Biochemist: What is the target, and where does the binder sit?

Structural biologist: It is a DUF2461 domain-containing protein from Flavobacteriaceae. A 64-residue helical minibinder lies across a site of loops, helices and strands, rich in basic and aromatic side chains.

Biochemist: The target sequence is: MIDKAYIFQFLKDLKQNNSKAWMDENRDRYHTMKTYWLSEIELILERLSQHNSEFEKVNPKKTLSRINNNRRFHPNRPVYKSHITCSPAGRKAYDTSTFFISIGPEESFIGGGIYHPSKDYLENIRAAIDYDGERLENILAHDDFKSFYGSLNQYEDKLVTSPQNYNKNHPYIDLINHKSFTATINLTEDQITNANFVDLVEEAYLKFKPLDDFLVEAITMVD

The starting binder is: MKLTPEEREHAAINAERLAEYPPRVQAKARRLAREYGEPLADVVDDFFAYINGIEHYGPLAEVV

Modelled complex:
């Protein structure tokens, strides 16, 4: 059985003792924690591959990000992140819709979408909403999505009135005003440490898939 | 290059990620690593975290 409580205890201790000296003294604990998380990722990838071949042969080590914060751009951040992650998607496309899990002592979440698409991709998504906003509304209103995710995440940079190319009275203006298109739920430590966590990940993926499809189709549309 | 096994693994993983990106992104990553004096693998890893919605900042955020 994978000791996911060990993961949470390490991340709590790292958060409280966030220094290179402490990490160097606790390096073996860090490696053990990563080994446990990688084992969980293997179970996740096996389960997701039953639904989508893109998860086959994904290297679990390629689903993680490094533990260090980039302090050159954010000098006030601690030396280390206090969370560990999984981006299990086999997609290699630059800046596409993704599915992701983040585990931390104060915030854990699961979900997907596209965070801050490039200008061209944002224009493509807005054009897709303009052309076929009913489809996106139906995806978001469907019980599978609505009961699990609620709604699209509301970011502070969402427009209040309209983008320059769209009338404020457009029937889908609320959807068009988003600058990121993601949906997530928070996870509790109990949910993550539960033996059935992989079942929850599978459910999250399947209920995200229609939104993922809309976004991927929108950013790959030629005209 | 006297890298630890962990550093070699980190470099290998991010070399694979970088090779999958468009040539213009590869060139930008190499330039940013040089300009800021950061290991290329760290630049690529930060970008991976950004595009997967895990981290909202990083050296390559300006490429997107």
């Amino acid at each position: 059985m994978i000791d996911k409580a060990y993961i949470f205890q390490f991340l709590k201790d790292l958060k409280q003792n966030n220094s290179k000296a402490w990490m160097d003294e606790n390096r073996d604990r860090y490696h053990t924690m990563k080994t446990y998380w990688l084992s969980e990722i293997e179970l996740i990838l096996e389960r997701l591959s039953q639904h989508n071949s893109e998860f086959e042969k994904v290297n679990p080590k390629k689903t993680l990000s490094r533990i260090n914060n980039n302090r050159r751009f954010h000098p006030n951040r601690p030396v280390y992140k206090s969370h560990i992650t999984c981006s299990p998607a086999g997609r290699k496309a630059y800046d596409t819709s993704t599915f992701f899990i983040s585990i931390g002592p104060e915030e854990s979440f699961i979900g997907g979408g596209i965070y801050h698409p490039s200008k061209d991709y944002l224009e493509n998504i807005r054009a897709a909403i303009d052309y076929d906003g009913e489809r996106l509304e139906n995806i978001l209103a469907h019980d599978d999505f609505k009961s699990f995710y609620g709604s699209l995440n509301q970011y502070e940079d969402k427009l209040v009135t309209s983008p320059q190319n769209y009338n404020k009275n457009h029937p889908y203006i609320d959807l068009i005003n988003h600058k990121s298109f993601t949906a997530t739920i928070n996870l509790t430590e109990d949910q993550i440490t539960n033996a059935n966590f992989v079942d929850l990940v599978e459910e999250a993926y399947l209920k995200f898939k229609p939104l993922d499809d809309f976004l991927v189709e929108a950013i790959t549309m030629v005209d | 290059m006297k890298l630890t096994p962990e550093e070699r693994e980190h470099a290998a993983i991010n070399a694979e990620r970088l090779a999958e990106y468009p040539p213009r992104v590869q060139a930008k990553a190499r330039r940013l690593a040089r300009e800021y004096g950061e290991p290329l693998a760290d630049v690529v890893d930060d970008f991976f975290a950004y595009i997967n919605g895990i981290e909202h900042y990083g050296p390559l955020a300006e490429v997107v």

Structural biologist: Every structure we discuss, and every gain, loss or tie in binding, is a computational estimate rather than a measurement.

Biochemist: Binder F48, in helix 3, rests against target T63 and S87. Does F48W bring stronger predicted binding than the start?

Structural biologist: No, it roughly matches the start, which remains the working design. The larger ring also reaches target L64 and S65, but binder R17 and E20 lose contacts with target K62, perhaps offsetting that gain.

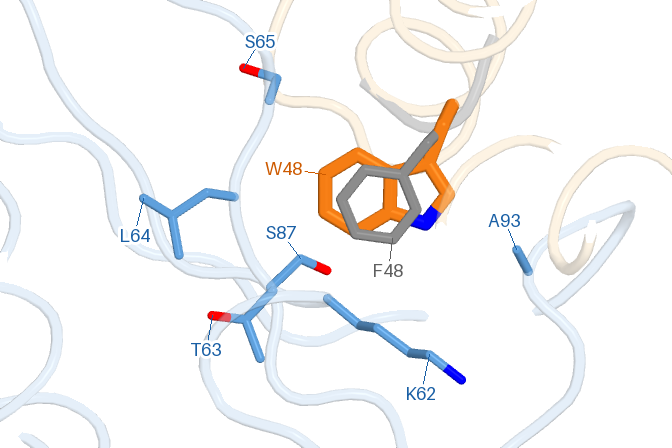
F48W beside target T63, L64, S65 and S87, with the old side chain gray, the new one orange and target residues blue. The close-ups each come from a single predicted structure, whose polar contacts are dashed; only those that persist from model to model count as bonds in the text.

Biochemist: Binder D46, in helix 3, forms a salt bridge with target R66 and a hydrogen bond with N70. Is modelled binding worse or better with D46E?

Structural biologist: Neither, so D46 stays. The longer acid instead touches target F73 and hydrogen-bonds to H74, apparently an even trade.

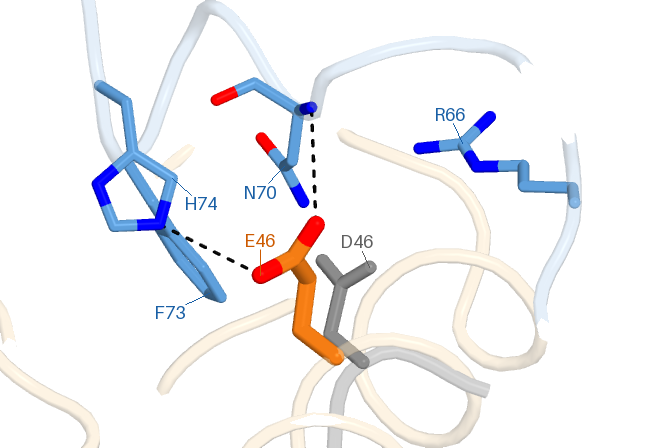
D46E with target R66, N70, F73 and H74.

Biochemist: Binder loop residue E38 only grazes target N70 and R72. Would E38D tighten or loosen the predicted grip?

Structural biologist: Neither, likely, and it is not kept. Aspartate makes a salt bridge with target R72, but such pairs may add little when water competes for them.

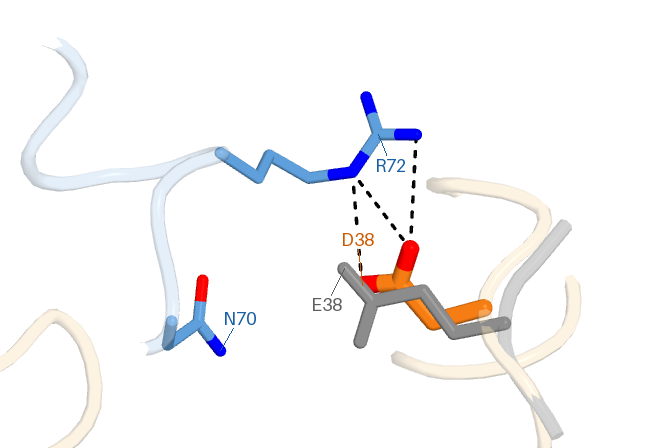
E38D near target N70 and R72.

Biochemist: In helix 1, binder E16 pairs with target K62. Does E16D leave binding intact?

Structural biologist: Yes, essentially untouched in the prediction, and E16 stays. The shorter acid keeps the salt bridge and lies against that lysine, which may compensate for binder R17 and E20 losing contacts with it.

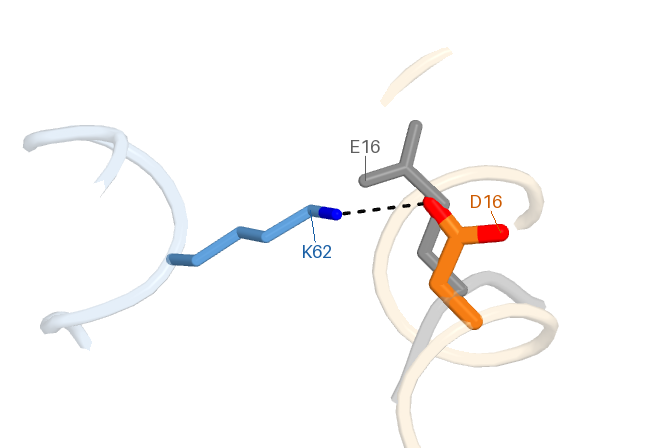
E16D beside target K62.

Biochemist: Binder E20 also pairs with target K62 and touches K92. Binder Y36, in helix 2, contacts target R72 and F73, with a backbone hydrogen bond to the arginine. What is the verdict on E16V+E20K+Y36F: tighter, looser or the same?

Structural biologist: Far looser, as computed, and the candidate is dropped. No reliable pose emerges. Removing both acids beside target K62 while adding a positive charge is a plausible cause, though no mutation is isolated.

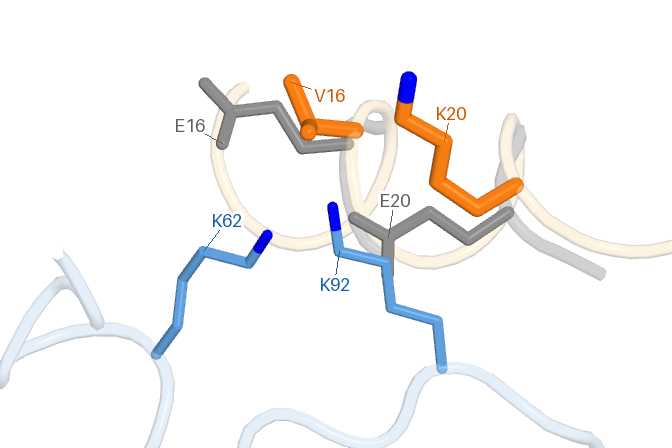
E20K and E16V laid onto the earlier design's pose, with target K62 and K92.

Biochemist: Binder F47 in helix 3 and V63 in the tail skim target Y94, while binder N52 in helix 3 contacts target S87 and T98. Does F47K+N52T+V63R strengthen binding?

Structural biologist: No, predicted binding weakens sharply, so the working design stands. The binder cannot be placed with confidence. Swapping hydrophobic residues for positive ones might disturb its fold or repel this basic site.

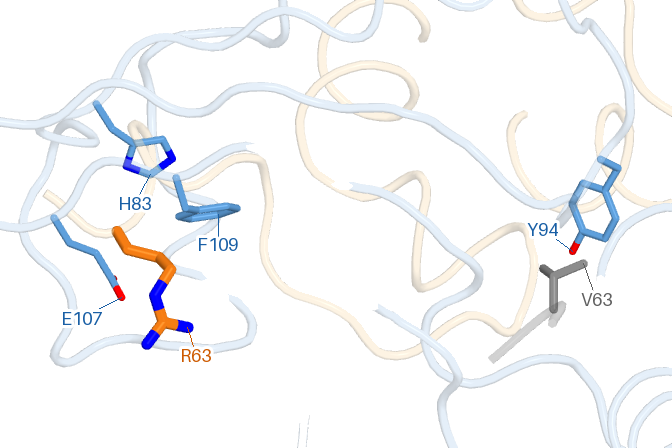
V63R laid onto the earlier design's pose, with target H83, Y94, E107 and F109.

Biochemist: Binder D42, in helix 3, lies against target R66 in a salt bridge. Changing it along with binder E20, by target K62 and K92, and binder N52, by target S87 and T98, gives E20Q+D42Q+N52Q. Worse or better?

Structural biologist: Worse, by prediction, and it is set aside. Binder Q52 hydrogen-bonds to target S87 and Q42 to target R66, while Q20 hardly reaches target K92. Binder positions 20, 42 and 46 all lose salt bridges, so weaker charge pairing may be responsible.

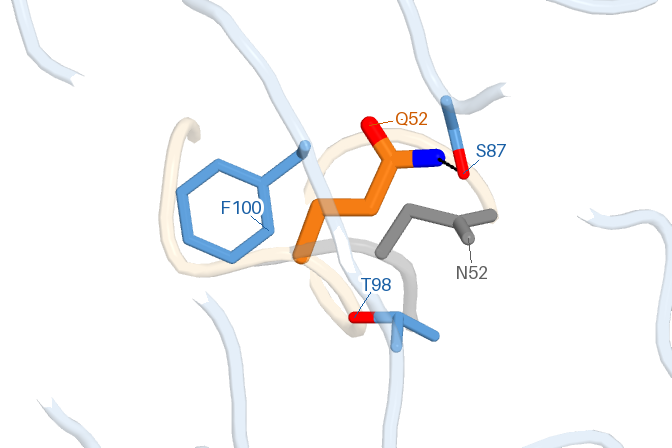
N52Q with target S87, T98 and F100.

Biochemist: Binder A49, in helix 3, scarcely meets target S65. Would A49Y tighten or loosen the modelled grip?

Structural biologist: Probably neither, so alanine stays. Tyrosine fits against target S65, K81 and H83 and hydrogen-bonds to the histidine. The contacts do not explain why this brings no gain.

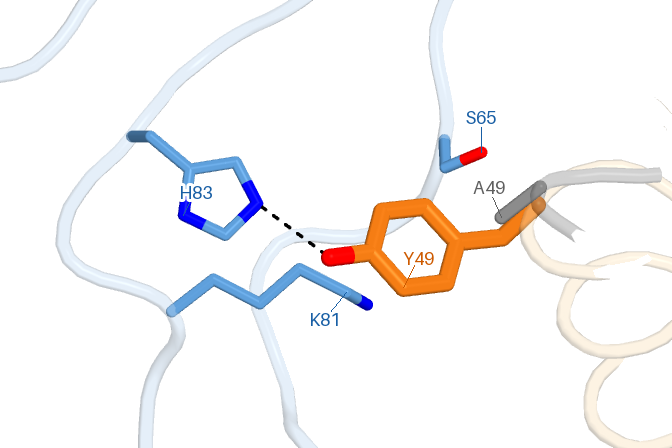
A49Y among target S65, K81 and H83.

Biochemist: In the binder's final loop, I54 contacts target T85 and F100, and P59 contacts target F73. Binder F48 still sits on target T63 and S87. Does F48W+I54L+P59V leave binding intact?

Structural biologist: Yes, and predicted binding improves, making this the working design. Binder W48 adds target L64 and S65, L54 and V59 keep their predecessors' partners, and binder D46 gains a salt bridge with target R72. Better hydrophobic fit is plausible. Since F48W alone is neutral, the gain seems to need one or both loop mutations, possibly together with it.

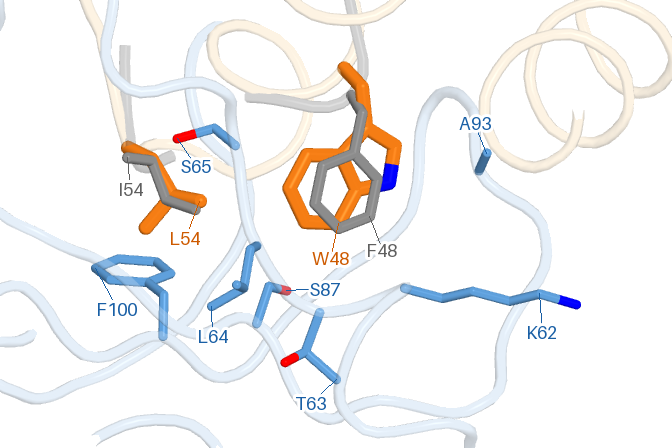
F48W and I54L with target T63, L64, S65, S87 and F100.

Biochemist: Binder R17, in helix 1, hydrogen-bonds to the backbone of target K62 and L64 and touches A93. Your verdict on R17T: tighter, looser or the same?

Structural biologist: Looser in the model, so arginine stays. Threonine just brushes target R91 and is presumably too short to reach those backbone carbonyls.

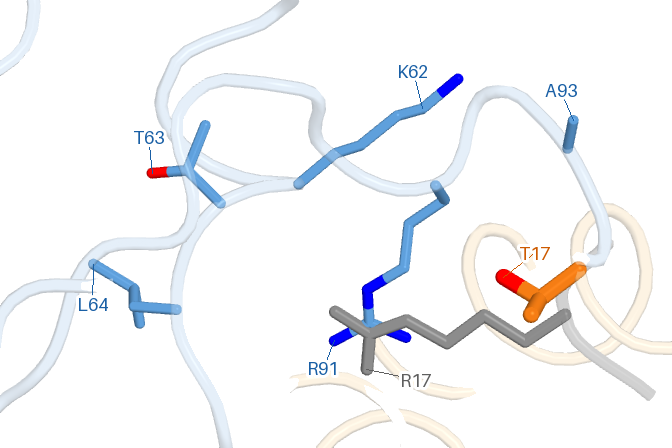
R17T with target K62, L64, R91 and A93.

Biochemist: Binder R24, in helix 2, hydrogen-bonds to target Y94. Does R24Y bring stronger binding than the working design's?

Structural biologist: No, the prediction is level, and it is not adopted. The new ring makes only glancing contact with target Y94, suggesting that the hydrogen bond is dispensable or made up for elsewhere.

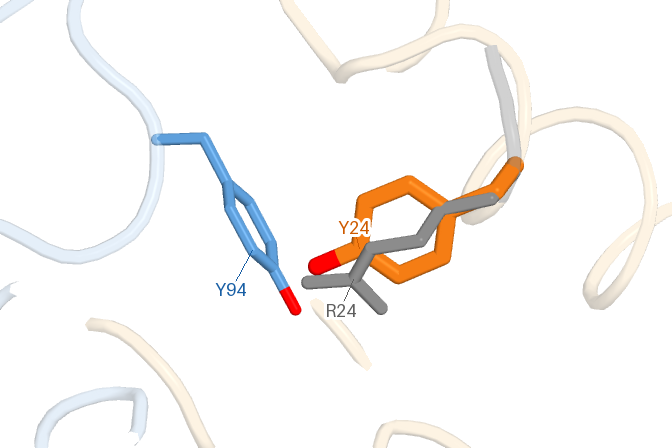
R24Y beside target Y94.

Biochemist: Binder V63 has no consistent target partner in the working design. Is computed binding worse or better with V63F?

Structural biologist: Neither, and valine remains. Phenylalanine finds no lasting partner either, which probably explains the tie.

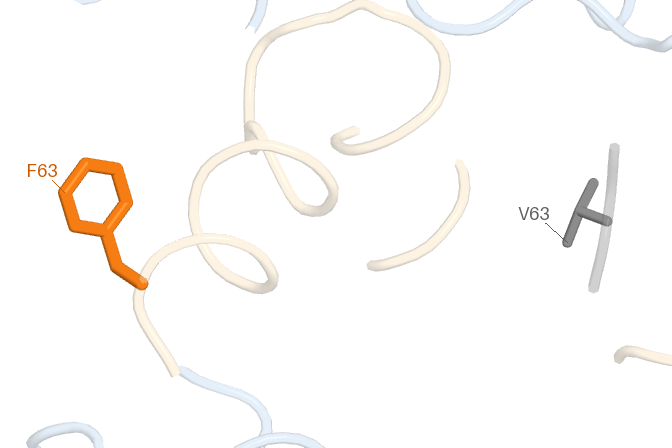
V63F with the old binder laid onto the new pose and no target residue close enough to draw.

Biochemist: Binder E9, in helix 1, lies along target K61 and pairs with its charge. Would E9D tighten or loosen the grip?

Structural biologist: Loosen it, the model predicts, so E9 stays. Aspartate keeps the salt bridge but loses the packing, suggesting that glutamate's extra methylene matters here.

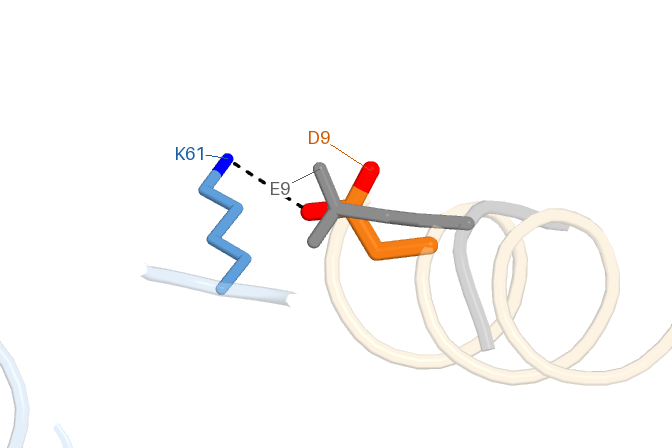
E9D beside target K61.

Biochemist: Binder Y21, in the loop after helix 1, rests on target A93 and Y94. Does Y21F leave binding intact?

Structural biologist: Yes, and it improves predicted binding, so it joins the working design. The ring keeps only target Y94. Elsewhere, binder Y50 gains a hydrogen bond to target H116, and binder E62 engages target N70 and R72. Losing the hydroxyl may let the binder settle differently, though the local contacts do not explain the gain.

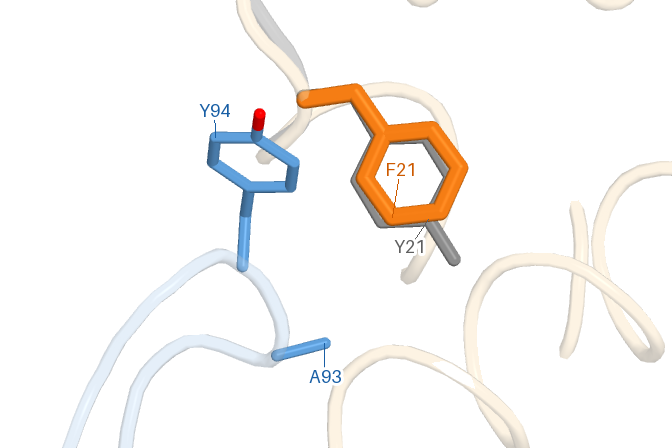
Y21F with target A93 and Y94.

Biochemist: Binder D42 still touches and pairs with target R66. What is the verdict on D42L: tighter, looser or the same?

Structural biologist: Much looser, by prediction, so aspartate stays. Leucine touches target R66 but cannot pair with its charge, and binder H10 loses contact with that arginine too. A need for negative charge here would also fit the candidate containing D42Q.

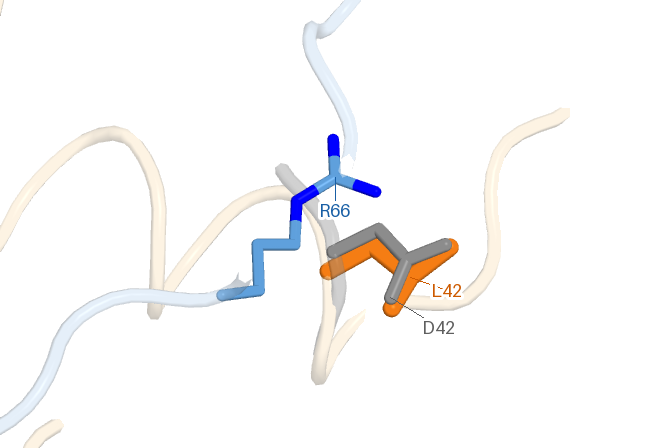
D42L beside target R66.

Biochemist: In the tail, binder E62 hydrogen-bonds to target N70, pairs with R72 and leans on F73. Does E62P produce stronger binding?

Structural biologist: No, expected binding is about equal, and glutamate is retained. Proline lies against target N153 and Y155 instead, so the tail may have alternative resting places of similar value.

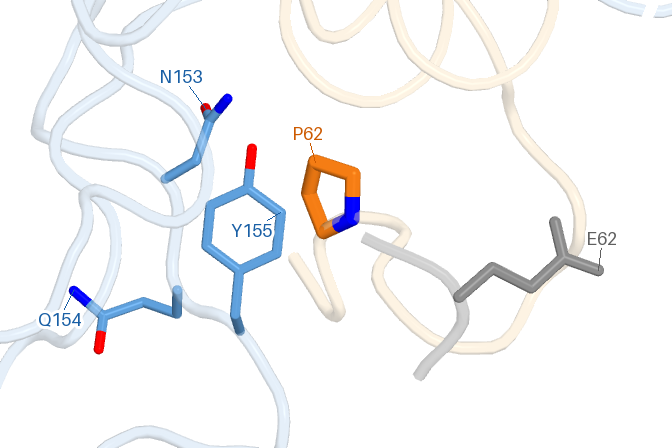
E62P with target N153, Q154 and Y155, the old binder laid onto the new pose.

Biochemist: Binder P22 in the loop and V25 in helix 2 both contact target Y94, while binder W48 covers target T63, L64, S65, S87 and A93. Is binding worse or better with P22V+V25L+W48Q?

Structural biologist: Far worse in the prediction, and the candidate is discarded. Its pose is too uncertain to assign contacts. Losing the broad indole surface, disturbing the fit around target Y94, or both could account for it.

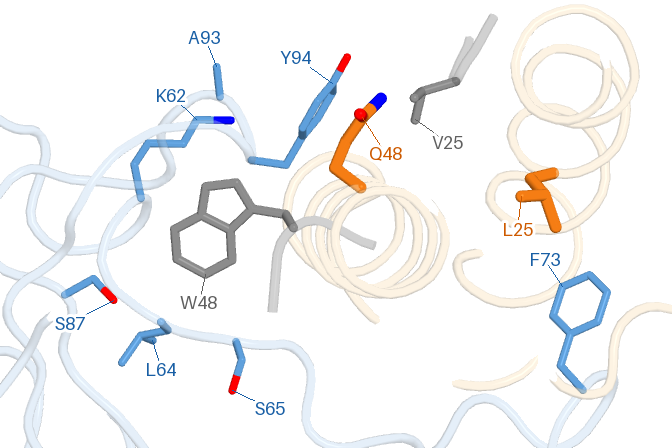
W48Q and V25L with target L64, S65, S87, A93 and Y94.

Biochemist: Which design comes out best overall?

Structural biologist: The one carrying Y21F+F48W+I54L+P59V. It is predicted to bind far better than the start, with a confidently modelled interface.

Its sequence is: MKLTPEEREHAAINAERLAEFPPRVQAKARRLAREYGEPLADVVDDFWAYINGLEHYGVLAEVV

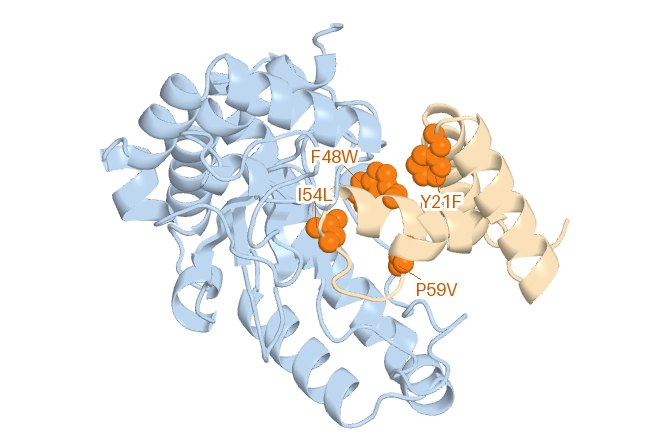
The whole final complex, with the target pale blue, the binder pale orange and the side chains that differ from the start as orange spheres.

Biochemist: So what does this target want from a binder?

Structural biologist: The predictions favor acids facing its basic residues, most clearly binder D42 against target R66 and a full-length glutamate at binder position 9 against target K61. Either acid serves at binder positions 16, 38 and 46. They also favor binder R17, whose long side chain reaches the target backbone at K62 and L64.

Alongside these polar contacts, they favor hydrophobic packing: binder F21, P22 and V25 around target Y94, and a large aromatic at binder position 48 over target T63 and S87, best as W48 together with L54 and V59. Extra aromatic bulk at binder positions 24, 49 or 63 brings no predicted benefit. The changes to avoid are neutralizing binder D42 and shortening E9 or R17. Less certainly, since the evidence comes from combined mutations, the predictions also argue against adding positive charge near this basic site or putting a polar side chain at binder position 48.